The target is the Fe2OG dioxygenase domain of the PKHD-type hydroxylase Patl_2273 from Pseudoalteromonas atlantica.

Target sequence: KIYPPKFNRYQGGEHYGLHVDASVMPIPNSHQMLRTDLSATLFLSEPKTYDGGELSIETQFGLQQIKLNAGSVILYPANSLHQVNPVTKGRRTASFFWIES

Starting nanobody, numbered sequentially along the chain: QVQLVESGGGLVQAGGSLRLSCAASGFTSSTDTDAWFRRAPGKEREFVAAISSNGDSTYYTDSVKGRFTISRDHAKNTVSLQMNSLRPEDTAVYYCARFRGLAILYQDGMYDYWGQGTRVTVSA

The two are predicted to dock like this:
């Protein structure tokens, strides 16, 4: 069960500060709720086309900085502390969504 | 029957101030991200400011930093935009938007719920 994917584009210093995702989300235009077991980020911009914009995730193995090739997806626990670092050059486009497993 | 309704727009001289309000009704309790967007004549709708669900984090487009303040009143279920030191280039229709979740979305197509807008005109 998958939350309908959202798209976001960061540029010009735009960022999303440190947070965890909500544990349950209402599905738009529906009475249904989704349990957010996993967060997903699908990278849509090539990493060499922008500066910054790493997905920064705190894990049991330390802080991970993630900047994958366009077309790649990463799944991580929705309750992980994470952020998107400022995009200081270029444009970072990604899709994100949540998965109830 | 969920609804967002903006108010507080009007005509103001450059250097003046306005406070916009967005009243939310019909929404079940949830985590929400609220934002203000604006559309100037002949331009695409652009991000102005956003506030996280608990109000701890606020985000602003560069051209309004230091002049505009977004805030939320949980008791009244309203989101406000205090606009100080207004300039003619701030002239636009201002829209309130809501995403039912925790995400700061800089693109207007990502917000699920929208108000009809309130016009702000800043004269020279």
């Amino acid at each position: 069960k998958i939350y309908p994917p959202k798209f976001n584009r960061y540029q010009g210093g735009e960022h999303y500060g440190l947070h965890v995702d909500a544990s349950v989300m209402p599905i738009p235009n529906s009475h249904q709720m989704l349990r957010t077991d996993l967060s997903a980020t699908l990278f849509l911009s090539e990493p060499k086309t922008y500066d910054g914009g790493e997905l920064s995730i705190e894990t049991q193995f330390g802080l991970q900085q993630i900047k994958l090739n366009a077309g790649s997806v990463i799944l991580y626990p929705a309750n992980s502390l994470h952020q998107v670092n400022p995009v200081t050059k270029g444009r970072r486009t990604a899709s994100f969504f949540w998965i109830e497993s | 029957q969920v609804q967002l309704v903006e108010s507080g727009g009007g005509l103001v001289q450059a250097g003046g101030s306005l406070r916009l309000s967005c009243a939310a009704s019909g929404f079940t309790s949830s985590t929400d991200t609220d934002a203000w967007f604006r559309r100037a004549p002949g331009k695409e709708r652009e991000f102005v400011a956003a506030i996280s669900s608990n109000g701890d984090s606020t985000y602003y487009t560069d051209s309004v930093k230091g002049r505009f303040t977004i805030s939320r009143d949980h008791a009244k279920n309203t989101v406000s935009l205090q606009m100080n030191s207004l300039r003619p280039e701030d002239t636009a229709v201002y829209y309130c938007a809501r995403f039912r979740g925790l995400a700061i979305l800089y693109q207007d197509g990502m917000y699920d719920y929208w108000g009809q807008g309130t016009r702000v005109t800043v004269s020279a």

All structures here are computed predictions, and each outcome is judged from the modelled interface rather than measured.

## Round 1: L105Y

The CDR3 edit L105Y is predicted to be very harmful. In the parent, the best design so far, L105 rests against target F96, whereas the tyrosine variant cannot be placed reliably on the target. A larger ring with a polar tip probably fits this hydrophobic contact poorly.

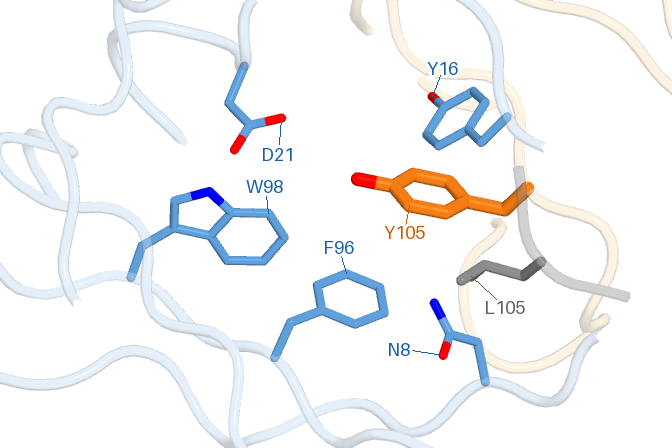
L105Y near target N8, F96 and W98, with the old side chain gray, the new one orange and target residues blue. Throughout, dashed lines are the polar contacts of just the one model drawn; a bond that most other predictions lack is treated as absent in the text.

## Round 2: T31R, F99R, L102G

Together, T31R, F99R and L102G are expected to reduce affinity. In the parent, T31 grazes target A22, L102 leans on the same residue, and F99 sits among target Y3, K6, M25 and W98. The variant's position is uncertain. Putting a positive charge in that largely hydrophobic patch, beside a lysine, is a plausible cause, but the edits are not separated here.

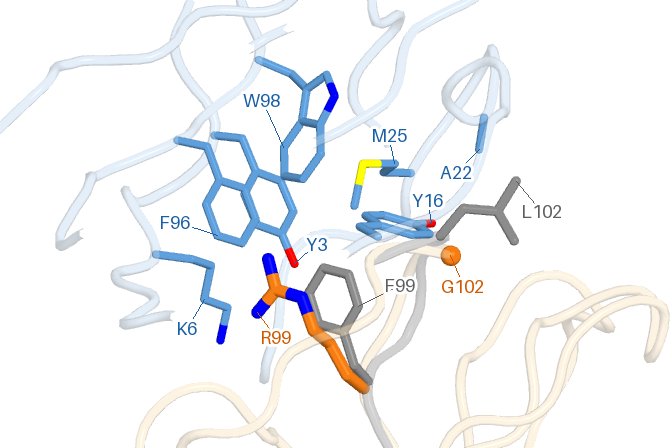
F99R and L102G overlaid on the parent's pose, near target Y3, K6, A22 and W98.

## Round 3: L102G

On its own, L102G is expected to enhance affinity greatly, and it is carried forward. Glycine keeps the backbone hydrogen bond to target Y16 and gives up target A22. Binder A103 now settles against Y16, while binder F99 loses target M25. Leucine's branched, nonpolar side chain may have hindered the loop's seating. The loss in round 2 therefore points to T31R, F99R or both.

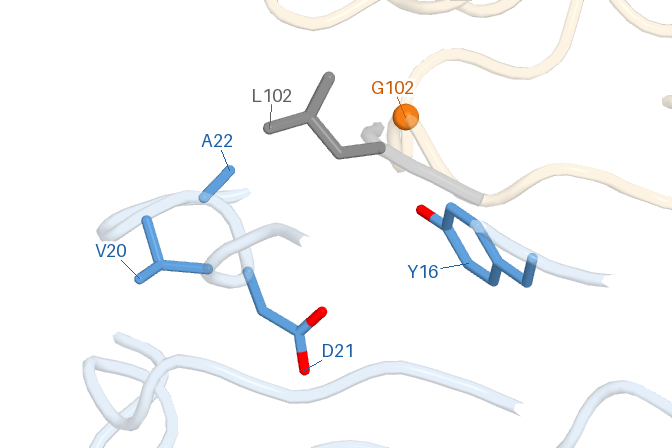
L102G beside target Y16, V20, D21 and A22.

## Round 4: L105Y, M110W, D112N

Combining L105Y, M110W and D112N is predicted to be very harmful. The parent's M110 lies along target K6 and F7, and its D112 forms a salt bridge with K6, which neutral asparagine cannot do. No dependable complex emerges. Since L105Y was already damaging alone, we learn little about the other two edits.

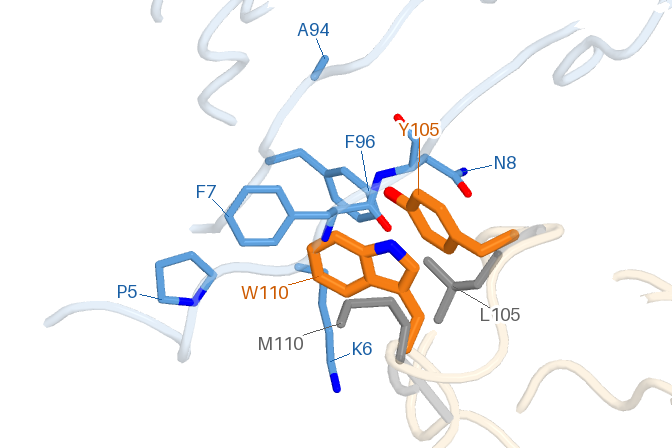
M110W and L105Y overlaid on the parent's pose, near target K6, F7 and F96.

## Round 5: I104M, Y106R, D112K

The edits I104M, Y106R and D112K are expected to reduce affinity sharply. In the parent, the backbones of I104 and Y106 hydrogen-bond to target N8, while I104 touches target Y16 and Y106 meets target Y10 and E14. The new contacts cannot be read with confidence. Lysine at 112 may repel target K6, though either other edit could contribute.

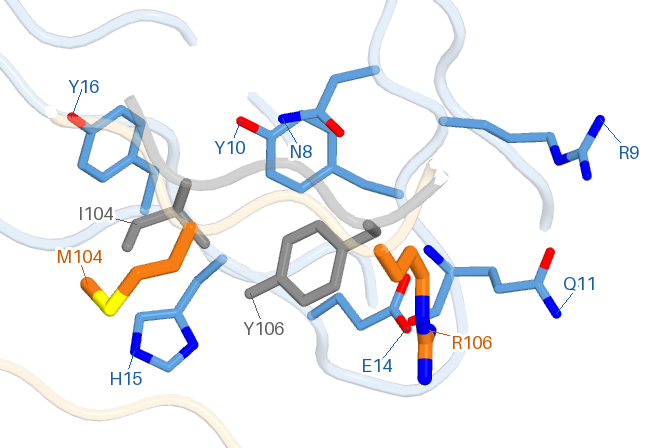
Y106R and I104M overlaid on the parent's pose, near target N8, Y10, E14 and Y16.

## Round 6: S52I

In CDR2, S52I is predicted to be helpful, and it joins the parent. Serine makes no steady contact, whereas isoleucine just reaches target Y16. Binder S30 also picks up a contact with target P26. Extra nonpolar surface beside the Y16 ring may help, although so light a touch is only a partial explanation.

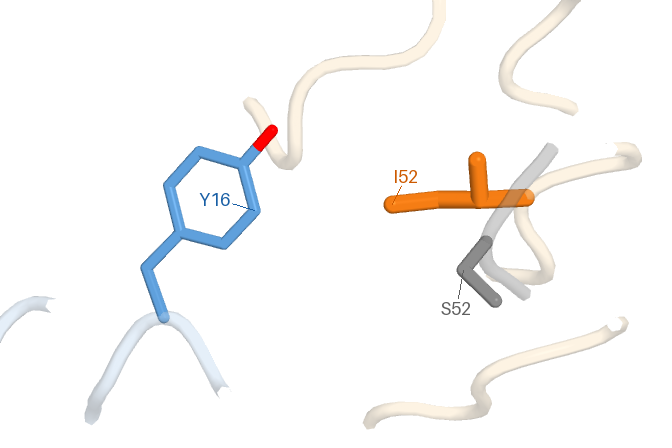
S52I beside target Y16.

## Round 7: T33V, F99R, A103L

The set T33V, F99R and A103L is predicted to be strongly harmful. Binder T33 has no steady partner, but F99 contacts target Y3, K6 and W98, and A103 nestles against target Y16 and F96. The variant has no trustworthy placement. F99R now appears in two unfavorable sets, which suggests, without proving, that the ring matters.

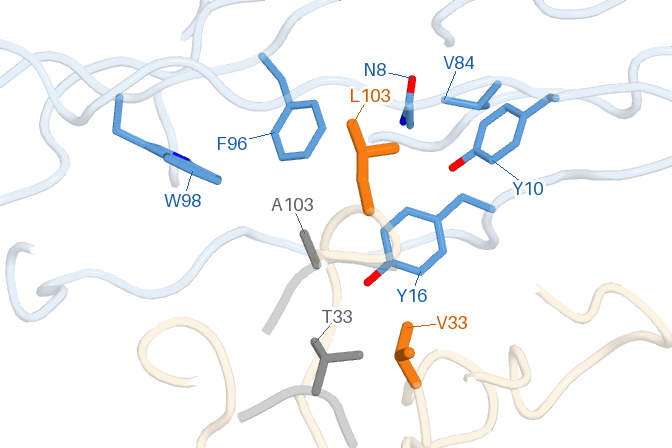
A103L and T33V, with target Y16, F96 and W98.

## Round 8: F99S, A103L, Y106L

With F99S, A103L and Y106L, affinity is expected to fall steeply. These edits remove the rings facing target W98 and Y10 and again put a branched side chain by target Y16 and F96. Lost aromatic packing is a reasonable inference, but the binding geometry is unresolved and no single edit can be blamed.

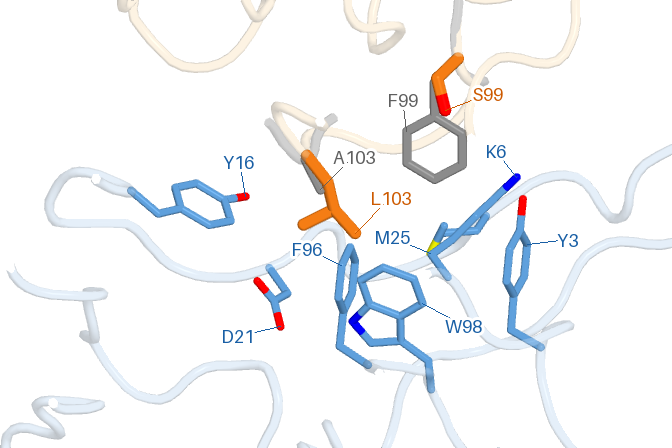
A103L and F99S overlaid on the parent's pose, near target Y3, Y16, F96 and W98.

## Round 9: G102R, A103R, M110Q

Together, G102R, A103R and M110Q are expected to enhance affinity, and all three are carried forward. R102 keeps glycine's backbone bond to target Y16, adds hydrogen bonds to the backbone of target V20 and D21, and touches target A22. R103 retains alanine's contacts with target Y16 and F96, adding a backbone bond to Y16 and a salt bridge with D21. Arginine plausibly suits this region because its long stem can lie against rings while its tip reaches polar partners.

Q110 keeps the backbone bond to target K6 and the contact with target F7, trading methionine's packing against K6 for a hydrogen bond to the F7 backbone. Elsewhere, binder I52 closes onto Y16 and binder F99 regains target M25. The credit belongs to the set.

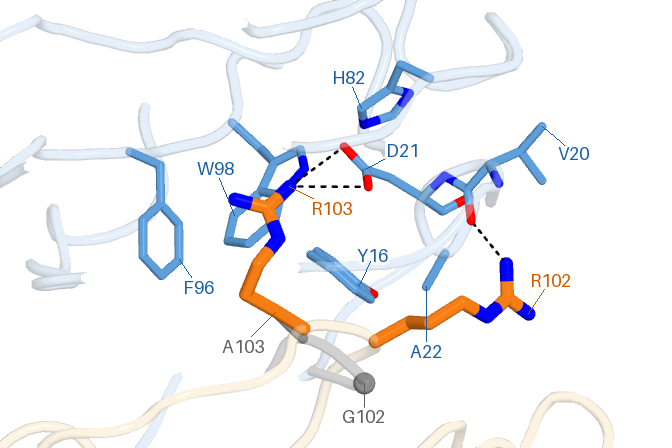
A103R and G102R among target Y16, V20, D21, A22 and F96.

## Round 10: R103A

The reversal R103A is predicted to be harmless, with no clear gain, so the parent keeps arginine. Alanine preserves the backbone bond to target Y16 and the contact with target F96, but loses the packing against Y16 and the salt bridge to target D21. That bridge appears dispensable in this background.

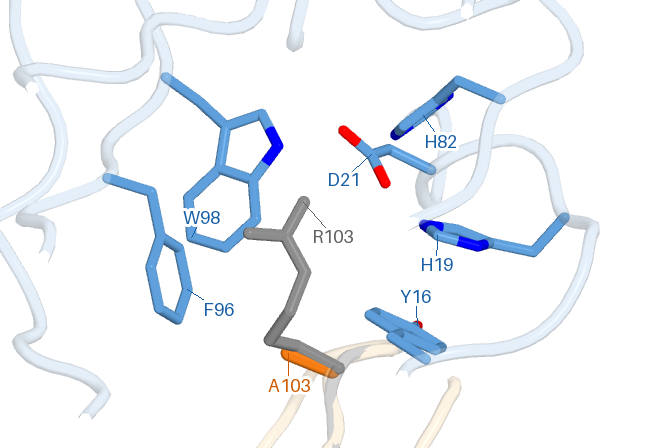
R103A near target Y16, D21 and F96.

## Round 11: R102G

R102G is expected to leave affinity about the same, and the parent stands. The contacts with target V20, D21 and A22 disappear, while the backbone bond to target Y16 remains. Nearby shifts may compensate: binder F99 trades target M25 for F96, binder L105 reaches target N8, and binder R103 gains target W98 while losing its backbone bond to Y16.

Either arginine can thus be removed singly. They may cover for each other, or M110Q may supply the gain in round 9.

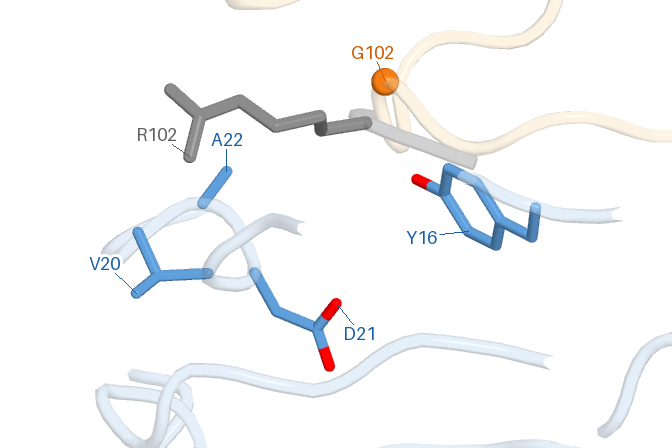
R102G beside target Y16, V20, D21 and A22.

## Round 12: Y106L

Taken alone, Y106L is predicted to be very harmful. Leucine keeps the backbone bond to target N8 and still touches target Y10 and E14, but the hydrogen bond to the backbone of target H15 is gone. Binder Y59 also loses its contacts with target Y16 and G17, and binder R103 its backbone bond to Y16. Tyrosine's ring and hydroxyl seem to steady the binder along this whole target loop.

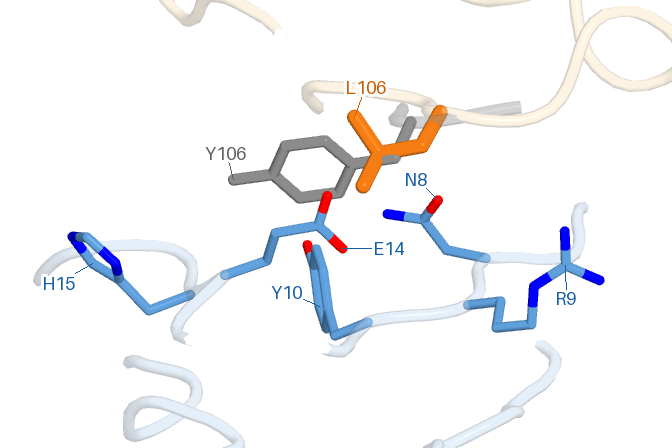
Y106L near target N8, Y10, E14 and H15.

## Round 13: S30G

In CDR1, S30G is predicted to be neutral and is not kept. Serine touches target P26, while glycine has no steady contact. The loss appears to cost little, perhaps because binder R100 also covers P26.

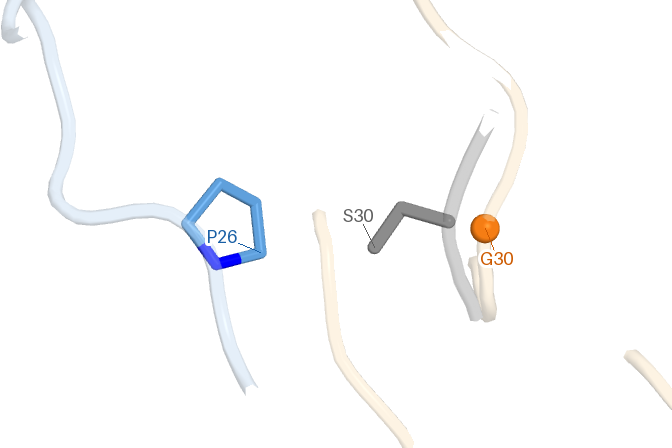
S30G beside target P26.

## Round 14: R102D, Y106L, Q110M

Making R102D, Y106L and Q110M is expected to reduce affinity greatly. Aspartate would bring a negative charge toward target D21, and methionine cannot make glutamine's hydrogen bond to target F7. The modelled complex is too uncertain to confirm either effect, and Y106L alone could explain the result.

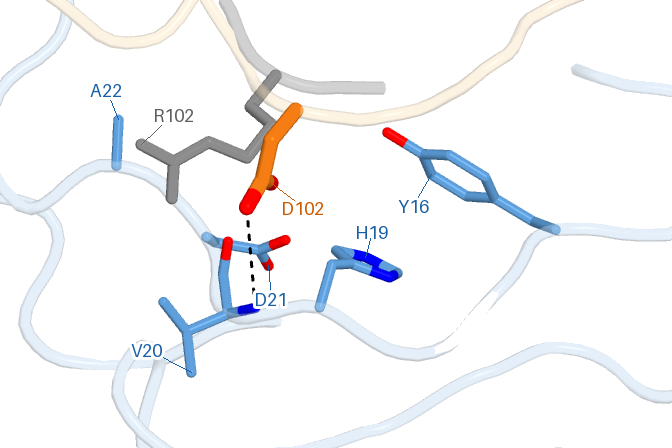
R102D near target Y16, V20, D21 and A22.

## Round 15: I104M, Q107T, D112R

The combination of I104M, Q107T and D112R is predicted to be severely harmful. In the parent, I104 touches target Y16, Q107 lies against target R9 and bonds to its backbone, and D112 pairs with target K6. No reliable arrangement is found for the variant. Charge reversal at 112 is again a suspect, but both here and in round 5 it comes with I104M.

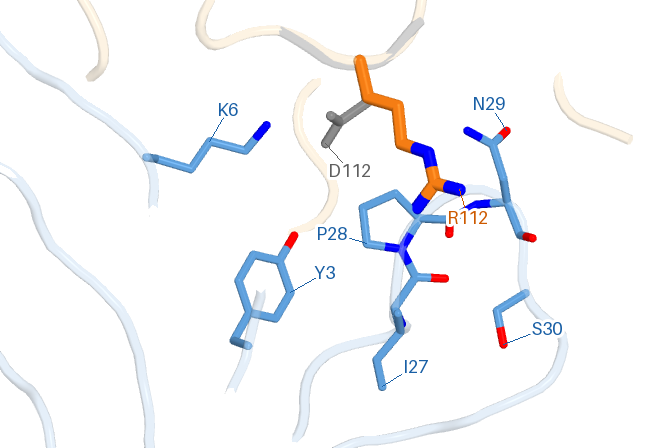
D112R overlaid on the parent's pose, near target Y3, K6 and P28.

## Round 16: D56G

The CDR2 edit D56G is predicted to be harmless but no better, so the parent is unchanged. Neither residue holds a steady contact with the target, which fits the lack of effect.

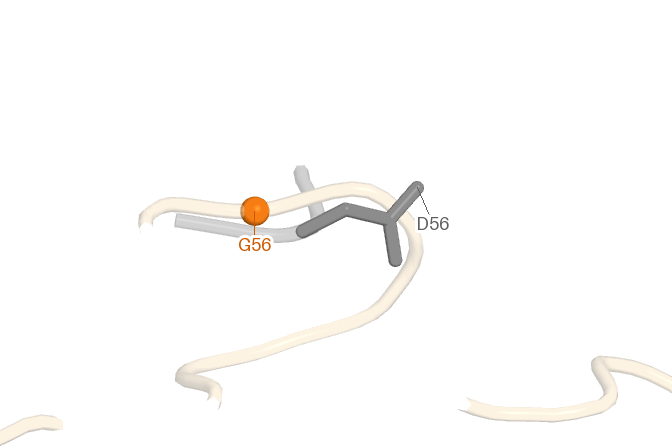
D56G, with no target residue close enough to be drawn.

## What the predictions favor

The best design is the round 9 variant, with predicted binding far better than the start's. Relative to the start, it carries S52I, L102R, A103R and M110Q.

Final sequence: QVQLVESGGGLVQAGGSLRLSCAASGFTSSTDTDAWFRRAPGKEREFVAAIISNGDSTYYTDSVKGRFTISRDHAKNTVSLQMNSLRPEDTAVYYCARFRGRRILYQDGQYDYWGQGTRVTVSA

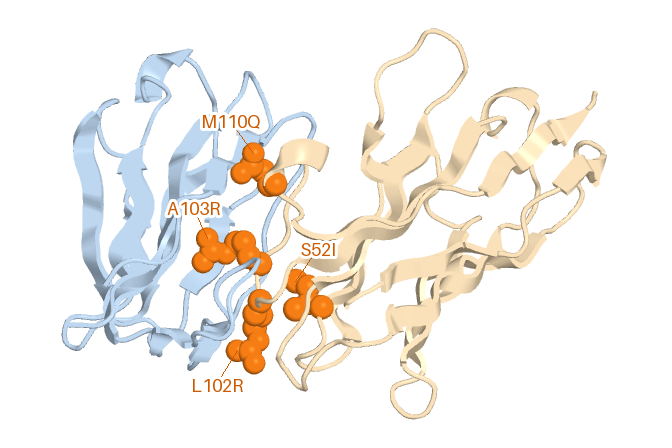
The final complex, with the target pale blue, the binder pale orange and side chains that differ from the start as orange spheres.

The predictions favor a CDR3 whose backbone hydrogen-bonds to target K6, N8 and Y16. Among binder side chains, single edits most clearly support tyrosine at 106, bonding to target H15, and leucine at 105, against target F96. Nonpolar isoleucine at 52 helps beside target Y16. Combined edits give weaker support for keeping aromatic F99, hydrophobic I104, polar Q107 and acidic D112.

Binder position 102 accepts glycine or arginine, and 103 accepts alanine or arginine. Glutamine at 110 belongs to a favorable set but is never tested alone. The predictions argue against leucine at 102 or 106 and tyrosine at 105 and, more tentatively, against leucine at 103, loss of the ring at 99 and a positive charge at 112 facing target K6.